Nanobody design against a bacterial HTH dtxR-type domain-containing protein

Target sequence: MPQKKQRSALGSSATVEDYLERILELINVKGYARVVDIAAALKISQASVTNMVQRLDGEGLLKYEKYRGLVLTTAGETLAMSACETVTR

Starting nanobody (the binder), numbered sequentially along the chain: QVKLQQSGGGLVQPGGSLRLSCAASESIRLFIAMGWYRQAPGNQRELVATILIGDRIEYADSVKGRFTISRDNAKNTVYLQMNNLEPGDTAVYYCNLRKLNGDGTSSDYWGQGTQVTVSS

Predicted complex (target, then binder):
Amino acid sequence: MPQKKQRSALGSSATVEDYLERILELINVKGYARVVDIAAALKISQASVTNMVQRLDGEGLLKYEKYRGLVLTTAGETLAMSACETVTR
Amino acid sequence: QVKLQQSGGGLVQPGGSLRLSCAASESIRLFIAMGWYRQAPGNQRELVATILIGDRIEYADSVKGRFTISRDNAKNTVYLQMNNLEPGDTAVYYCNLRKLNGDGTSSDYWGQGTQVTVSS
């Protein structure tokens, strides 16, 4: 049987749902989420996280706060909770 | 590509009611926003009603209390119930879906438009 080619672990494969779920978890546990923490949690580069965060910021799903890093907006929090509910249920 | 098929609309007298429907070709479960805009001749397209992520609902001030937006995720359909229609509600109504893609980009999809005419 042919085996699928293994992809590089450095490539960005995390979906927007993966990001939102992890960001929500970090905020619930630590009170904040930083790019370095998200990158470590998702095992991807900080550049990939920064790119995704910029897109989500542009959609109004999160924002940067001075001294706290990333926080979810009400819309971002709701989407993150919806994504978590889909996976766990 | 998500396709939005609108139905409903038409000619109605002041005080009447109409129900617009917008069926999506894909699941509407994970969206940034979905809702209705309208455009009368000579005017800019304006928001009428939207369901935001998490079922938060916003209405234009001009339609509050008269219009109700809802959705049926099993049918991938969004509805706009329009009651107590006024001549000022005359417009082409467009369904809009703003989808968040898996890579974090977003896509806007629009229905074909449905004419609503309120005339005595």

Nothing here is measured in a lab: the structures and outcomes are all computed predictions.

1. Changing the binder's Phe31 to Trp, in CDR1, makes predicted binding far stronger than in the starting design. Phe31 has no steady contact with the target, and Trp31 only grazes the target's Leu79. The larger ring may help support the loop, but so light a contact does not explain the size of the gain. Trp31 is carried forward.

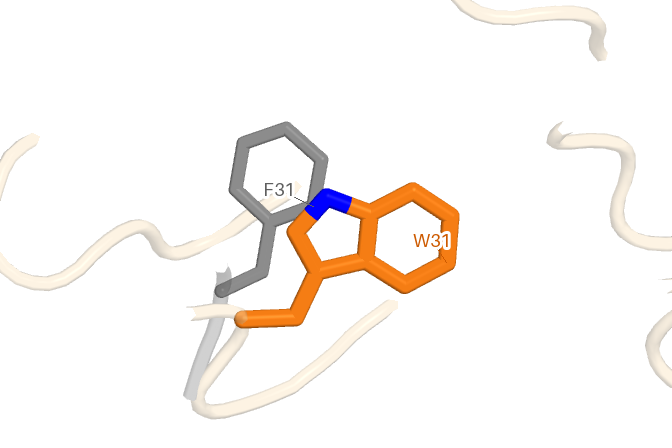
Phe31 to Trp, with no target residue close enough to draw; close-ups show the old side chain in gray, the new one in orange and target residues in blue. In every panel, a dashed line is a polar contact in that particular model; only those that persist from model to model count as bonds in the text.

2. With Ile53 to Ala in CDR2, the design ranks higher than the best design so far. Ile53 lies against the target's Ala75, Thr78 and Leu79, while Ala53 keeps Ala75 and Leu79 and gives up Thr78. A lone methyl group may let the loop settle more comfortably against this helix. Ala53 is kept.

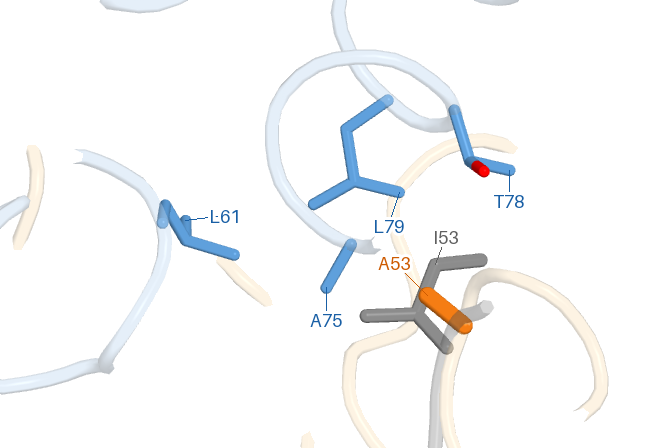
Ile53 to Ala, with target Leu61, Ala75, Thr78 and Leu79.

3. Two CDR3 changes, Arg98 to Ala and Gly104 to Asp, together score far below the best design so far. Arg98 forms a salt bridge with the target's Glu59, and Gly104 brushes its Val16, Met52 and Arg55. The variant has no reliable predicted pose. Alanine cannot pair with Glu59 and aspartate may crowd the loop, but this design cannot separate the two effects.

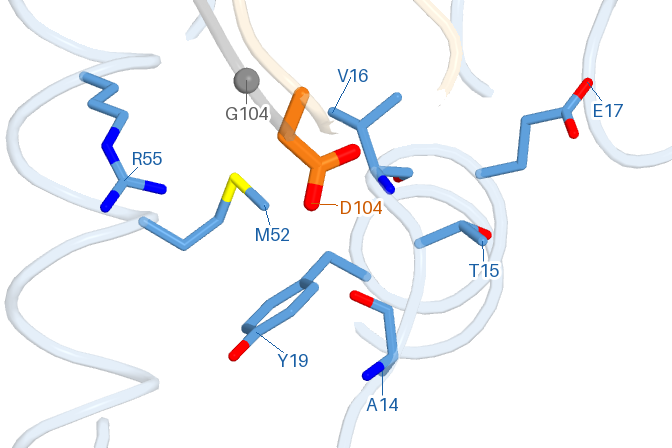
Gly104 to Asp, overlaid on the earlier pose, near target Val16, Met52 and Arg55.

4. Gly104 to Tyr, on its own, is predicted to destabilize the complex greatly. Glycine's light contact with the target's Val16, Met52 and Arg55 gives way to an uncertain binding position. The loop may need the room, or the unusual backbone angles, that glycine allows.

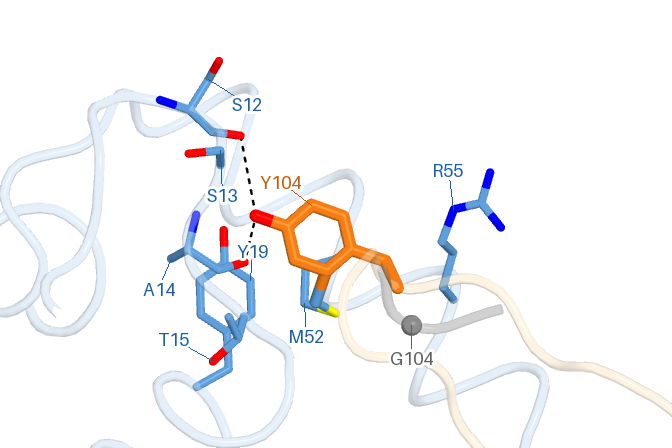
Gly104 to Tyr, near target Thr15, Tyr19, Met52 and Arg55.

5. Predicted binding is much weaker with Ser106 to Asn in CDR3. Like serine, asparagine hydrogen-bonds to the target's Glu59, and it also presses against that residue. The contacts alone do not explain the drop, though the longer side chain may be awkward to fit here.

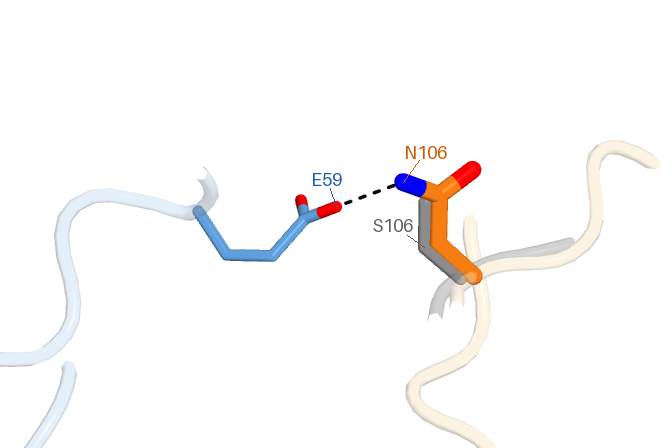
Ser106 to Asn, beside target Glu59.

6. The design with Arg98 to Phe ranks far lower than the best design so far. An uncharged aromatic ring cannot replace the salt bridge to the target's Glu59, and the nanobody is no longer placed with confidence. This suggests that the charge pair helps anchor the interface.

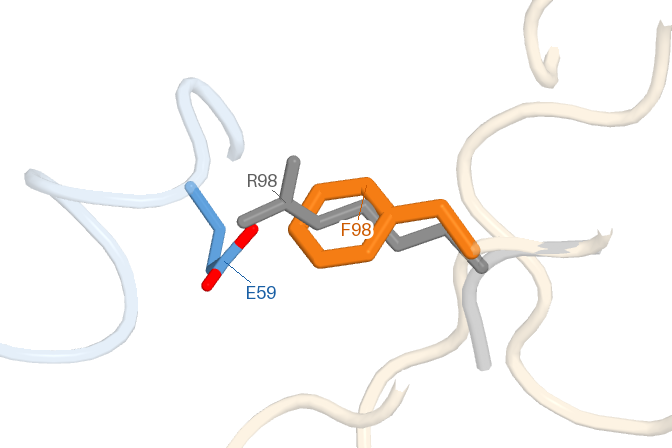
Arg98 to Phe, overlaid on the earlier pose, beside target Glu59.

7. In CDR1, Leu30 to Ser with Trp31 to Phe scores far below the best design so far. Leu30 rests on the target's Glu17 and Leu79, and Trp31 grazes Leu79; after the changes, no dependable pose emerges. Serine probably loses useful nonpolar contact, but restoring Phe31 also undoes the change in design 1, so the loss cannot be pinned on Ser30.

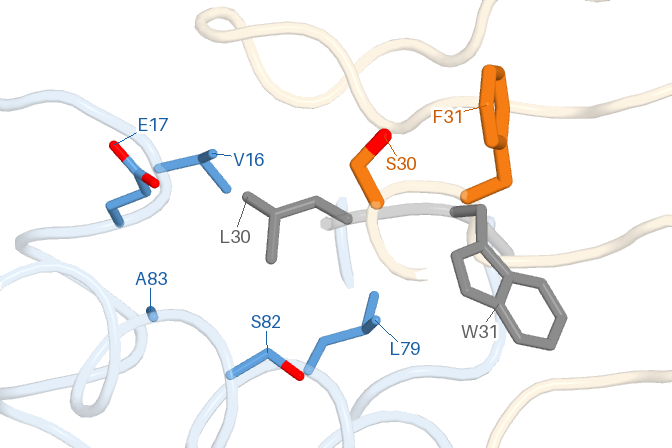
Leu30 to Ser and Trp31 to Phe, overlaid on the earlier pose, near target Val16, Glu17, Leu79 and Ser82.

8. Ile32 to Glu, also in CDR1, makes predicted binding far weaker. Ile32 sits against the target's Glu59, whereas the variant cannot be positioned reliably. A second negative charge at this spot would probably repel Glu59 and might compete with it for the binder's Arg98.

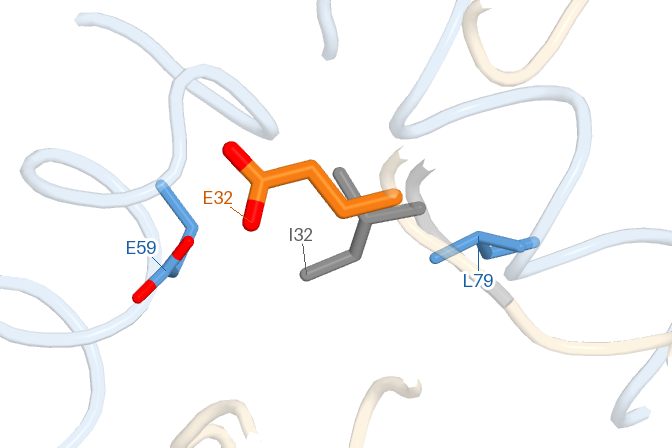
Ile32 to Glu, overlaid on the earlier pose, near target Glu59 and Leu79.

9. Pairing Arg98 to Gly with Gly104 to Ala is predicted to destabilize the complex severely. The side chain that pairs with the target's Glu59 is gone, and a methyl group is added where glycine skims its Val16, Met52 and Arg55. The resulting pose is uncertain, and whether Ala104 alone would be tolerated is unknown.

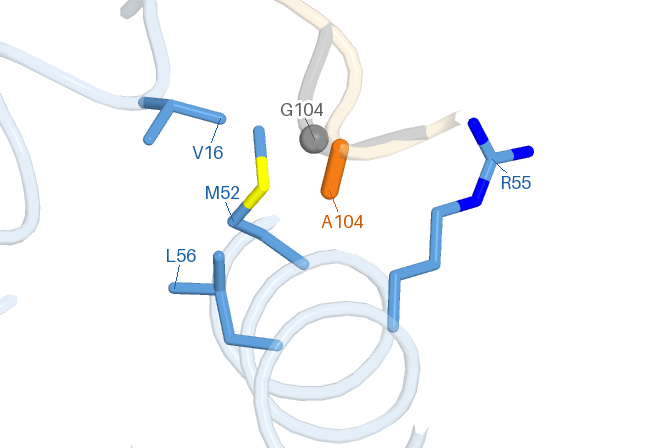
Gly104 to Ala, near target Val16, Met52, Arg55 and Leu56.

10. Ile32 to Leu together with Ala53 to Ile ranks lower than the best design so far. Leu32 keeps contact with the target's Glu59 and reaches Leu61, which the binder's Leu100 no longer touches. Ile53 meets Thr78 in place of Ala75 and Leu79, and the binder's Arg29 gains a backbone hydrogen bond with the target's Ser82. The result fits the preference for Ala53 in design 2, leaving the effect of Leu32 unresolved.

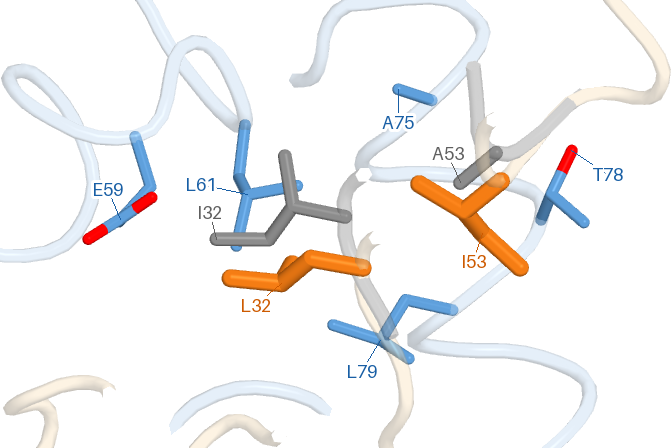
Ile32 to Leu and Ala53 to Ile, with target Glu59, Leu61, Ala75, Thr78 and Leu79.

11. Gly102 to Val and Ser106 to Gly, both in CDR3, together score above the best design so far. Val102 retains the backbone-to-backbone hydrogen bond with the target's Val16, and Gly106 bonds to the target's Glu59 through its backbone, having no hydroxyl to offer. Valine may stiffen the loop, and glycine may allow a closer approach, but neither can be credited alone. Both changes are carried forward.

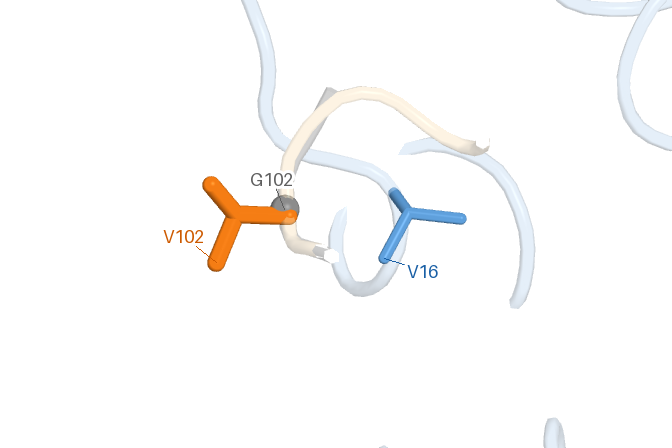
Gly102 to Val, beside target Val16.

12. Predicted binding is weaker with Asp103 to Arg in CDR3. The backbone hydrogen bond to the target's Arg55 survives, and the binder's Thr105 now touches that residue too. However, Val102 loses its hydrogen bond to the target's Val16, and Ala53 loses contact with Leu79. A positive charge near Arg55 may push the loop out of position.

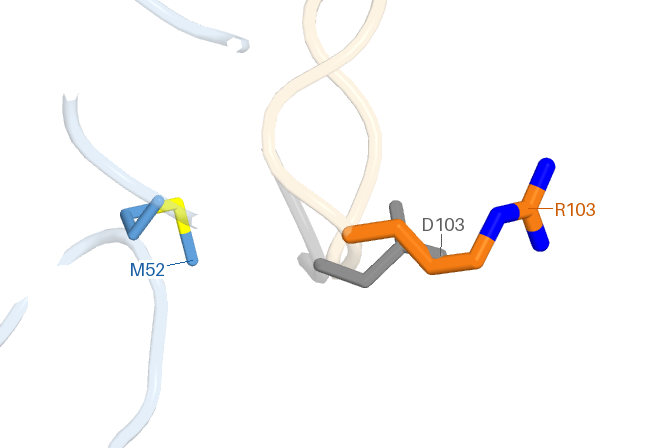
Asp103 to Arg, near target Met52.

13. With Leu100 to Val in CDR3, the design ranks far lower than the best design so far. Leu100 nestles among the target's Val16, Leu56 and Leu61, while the valine variant has no trustworthy pose. Valine is shorter and branches next to the backbone, so it probably fills this hydrophobic patch poorly.

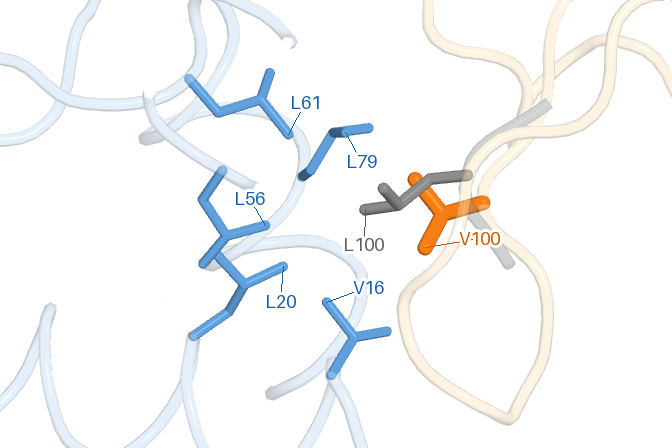
Leu100 to Val, overlaid on the earlier pose, among target Val16, Leu20, Leu56, Leu61 and Leu79.

14. Arg98 to Gly, this time alone, scores far below the best design so far. With no side chain to reach the target's Glu59, the nanobody's placement becomes uncertain. As in design 6, replacing arginine is enough for a large loss, so designs 3 and 9 say little about position 104.

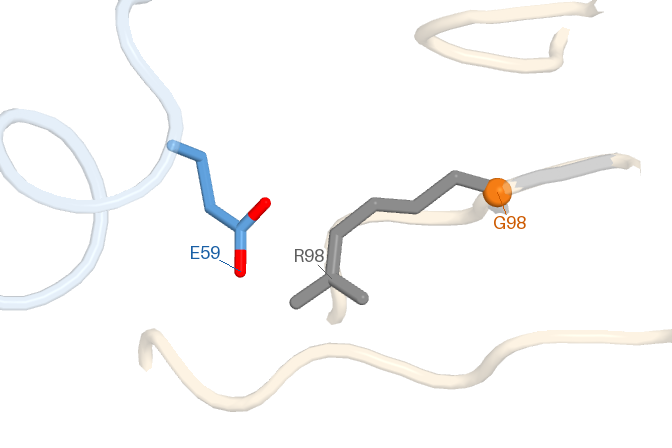
Arg98 to Gly, overlaid on the earlier pose, beside target Glu59.

15. Leu100 to Ile is predicted to destabilize the complex, though less than valine does. Isoleucine keeps the contacts with the target's Val16, Leu56 and Leu61 and adds Glu59. The binder's Val102 gains contact with Thr15, but Arg29 loses its hydrogen bond to the backbone of the target's Ser82. Since isoleucine matches leucine in size but branches like valine, shape seems to matter as well as bulk.

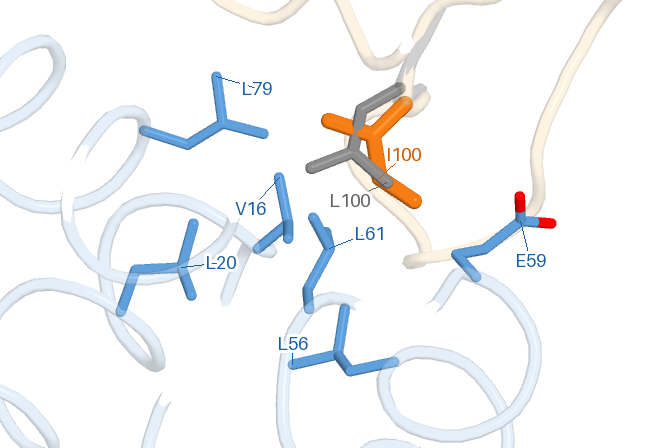
Leu100 to Ile, among target Val16, Leu56, Glu59 and Leu61.

16. The design with Gly106 to Phe ranks far lower than the best design so far. The ring lies against the target's Glu59, and the backbone hydrogen bond to that residue is lost. Together with asparagine in design 5, this suggests little room for anything larger than serine.

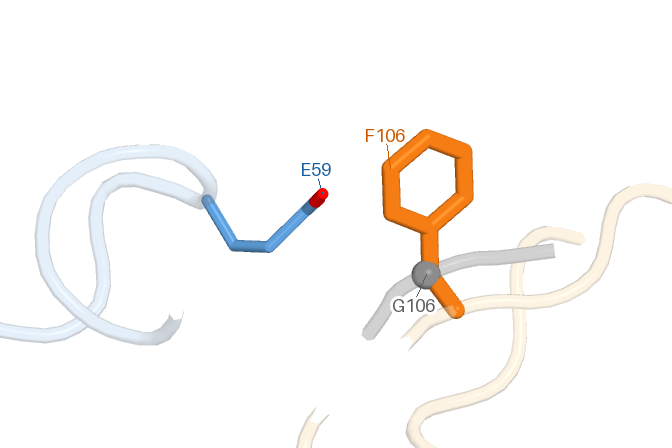
Gly106 to Phe, beside target Glu59.

17. Arg29 to Asp in CDR1, combined with Gly106 to Arg, makes predicted binding much weaker. Arg29 forms a salt bridge with the target's Glu17, hydrogen-bonds to the backbone of Ser82 and leans on Thr86, while Gly106 bonds to Glu59. The variant has no reliable pose. Aspartate may repel Glu17, and arginine may be too large at 106 despite its complementary charge; either could account for the drop.

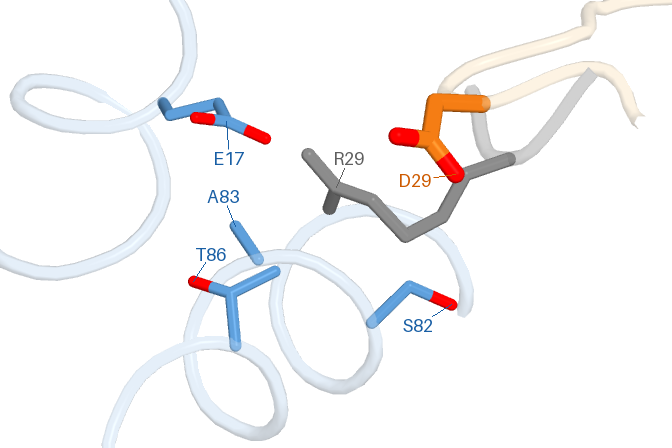
Arg29 to Asp, overlaid on the earlier pose, near target Glu17, Ser82, Ala83 and Thr86.

18. Leu30 to Gly with Gly106 to Tyr scores far below the best design so far. Glycine removes the side chain resting on the target's Glu17 and Leu79, and tyrosine adds a ring where Gly106 bonds to Glu59. The predicted placement is uncertain. Given design 16, the ring could be enough to cause the loss, so the contribution of Leu30 remains open.

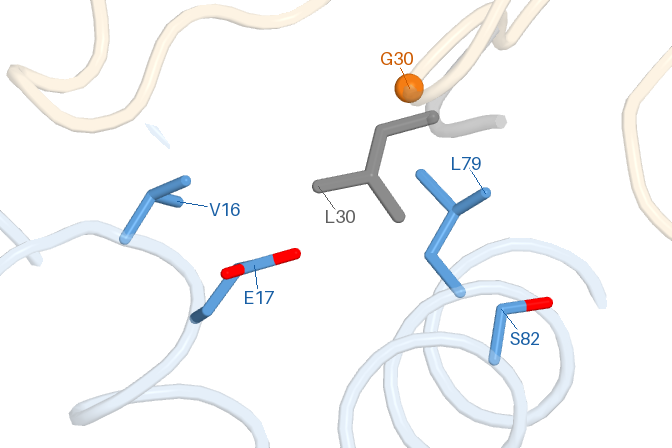
Leu30 to Gly, overlaid on the earlier pose, near target Val16, Glu17, Leu79 and Ser82.

Design 11 is the best overall, carrying Phe31 to Trp, Ile53 to Ala, Gly102 to Val and Ser106 to Gly. It ranks far higher than the starting nanobody, and its interface is predicted with confidence.

Final sequence: QVKLQQSGGGLVQPGGSLRLSCAASESIRLWIAMGWYRQAPGNQRELVATILAGDRIEYADSVKGRFTISRDNAKNTVYLQMNNLEPGDTAVYYCNLRKLNVDGTGSDYWGQGTQVTVSS

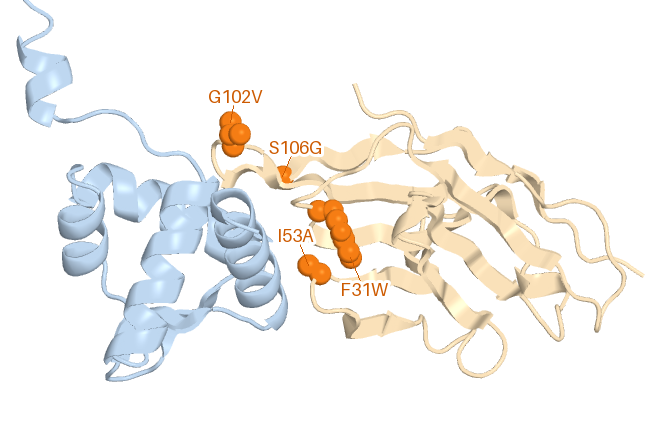
The whole final complex, with the target in pale blue, the binder in pale orange and the side chains that differ from the start as orange spheres.

The predictions favor a binder built around the target's Glu59 and the neighboring hydrophobic patch of Val16, Leu56 and Leu61. Glu59 is best met by the positive charge of Arg98, the nonpolar Ile32 and a very small residue at 106. The patch prefers leucine at binder position 100 over isoleucine or valine. The rest of CDR3 holds on through its backbone, with Val102 bonding to the target's Val16 and Asp103 to its Arg55, and Gly104 is safest left alone.

In CDR1 and CDR2, the predictions favor a large tryptophan at 31 and a small alanine at 53, both near the target's Leu79. Arg29, paired with the target's Glu17, and Leu30, resting on Glu17 and Leu79, are worth keeping, though neither is changed in isolation. The changes to avoid are removing the charge at 98, placing a negative charge at 32 or a positive one at 103, and adding bulk at 104 or 106.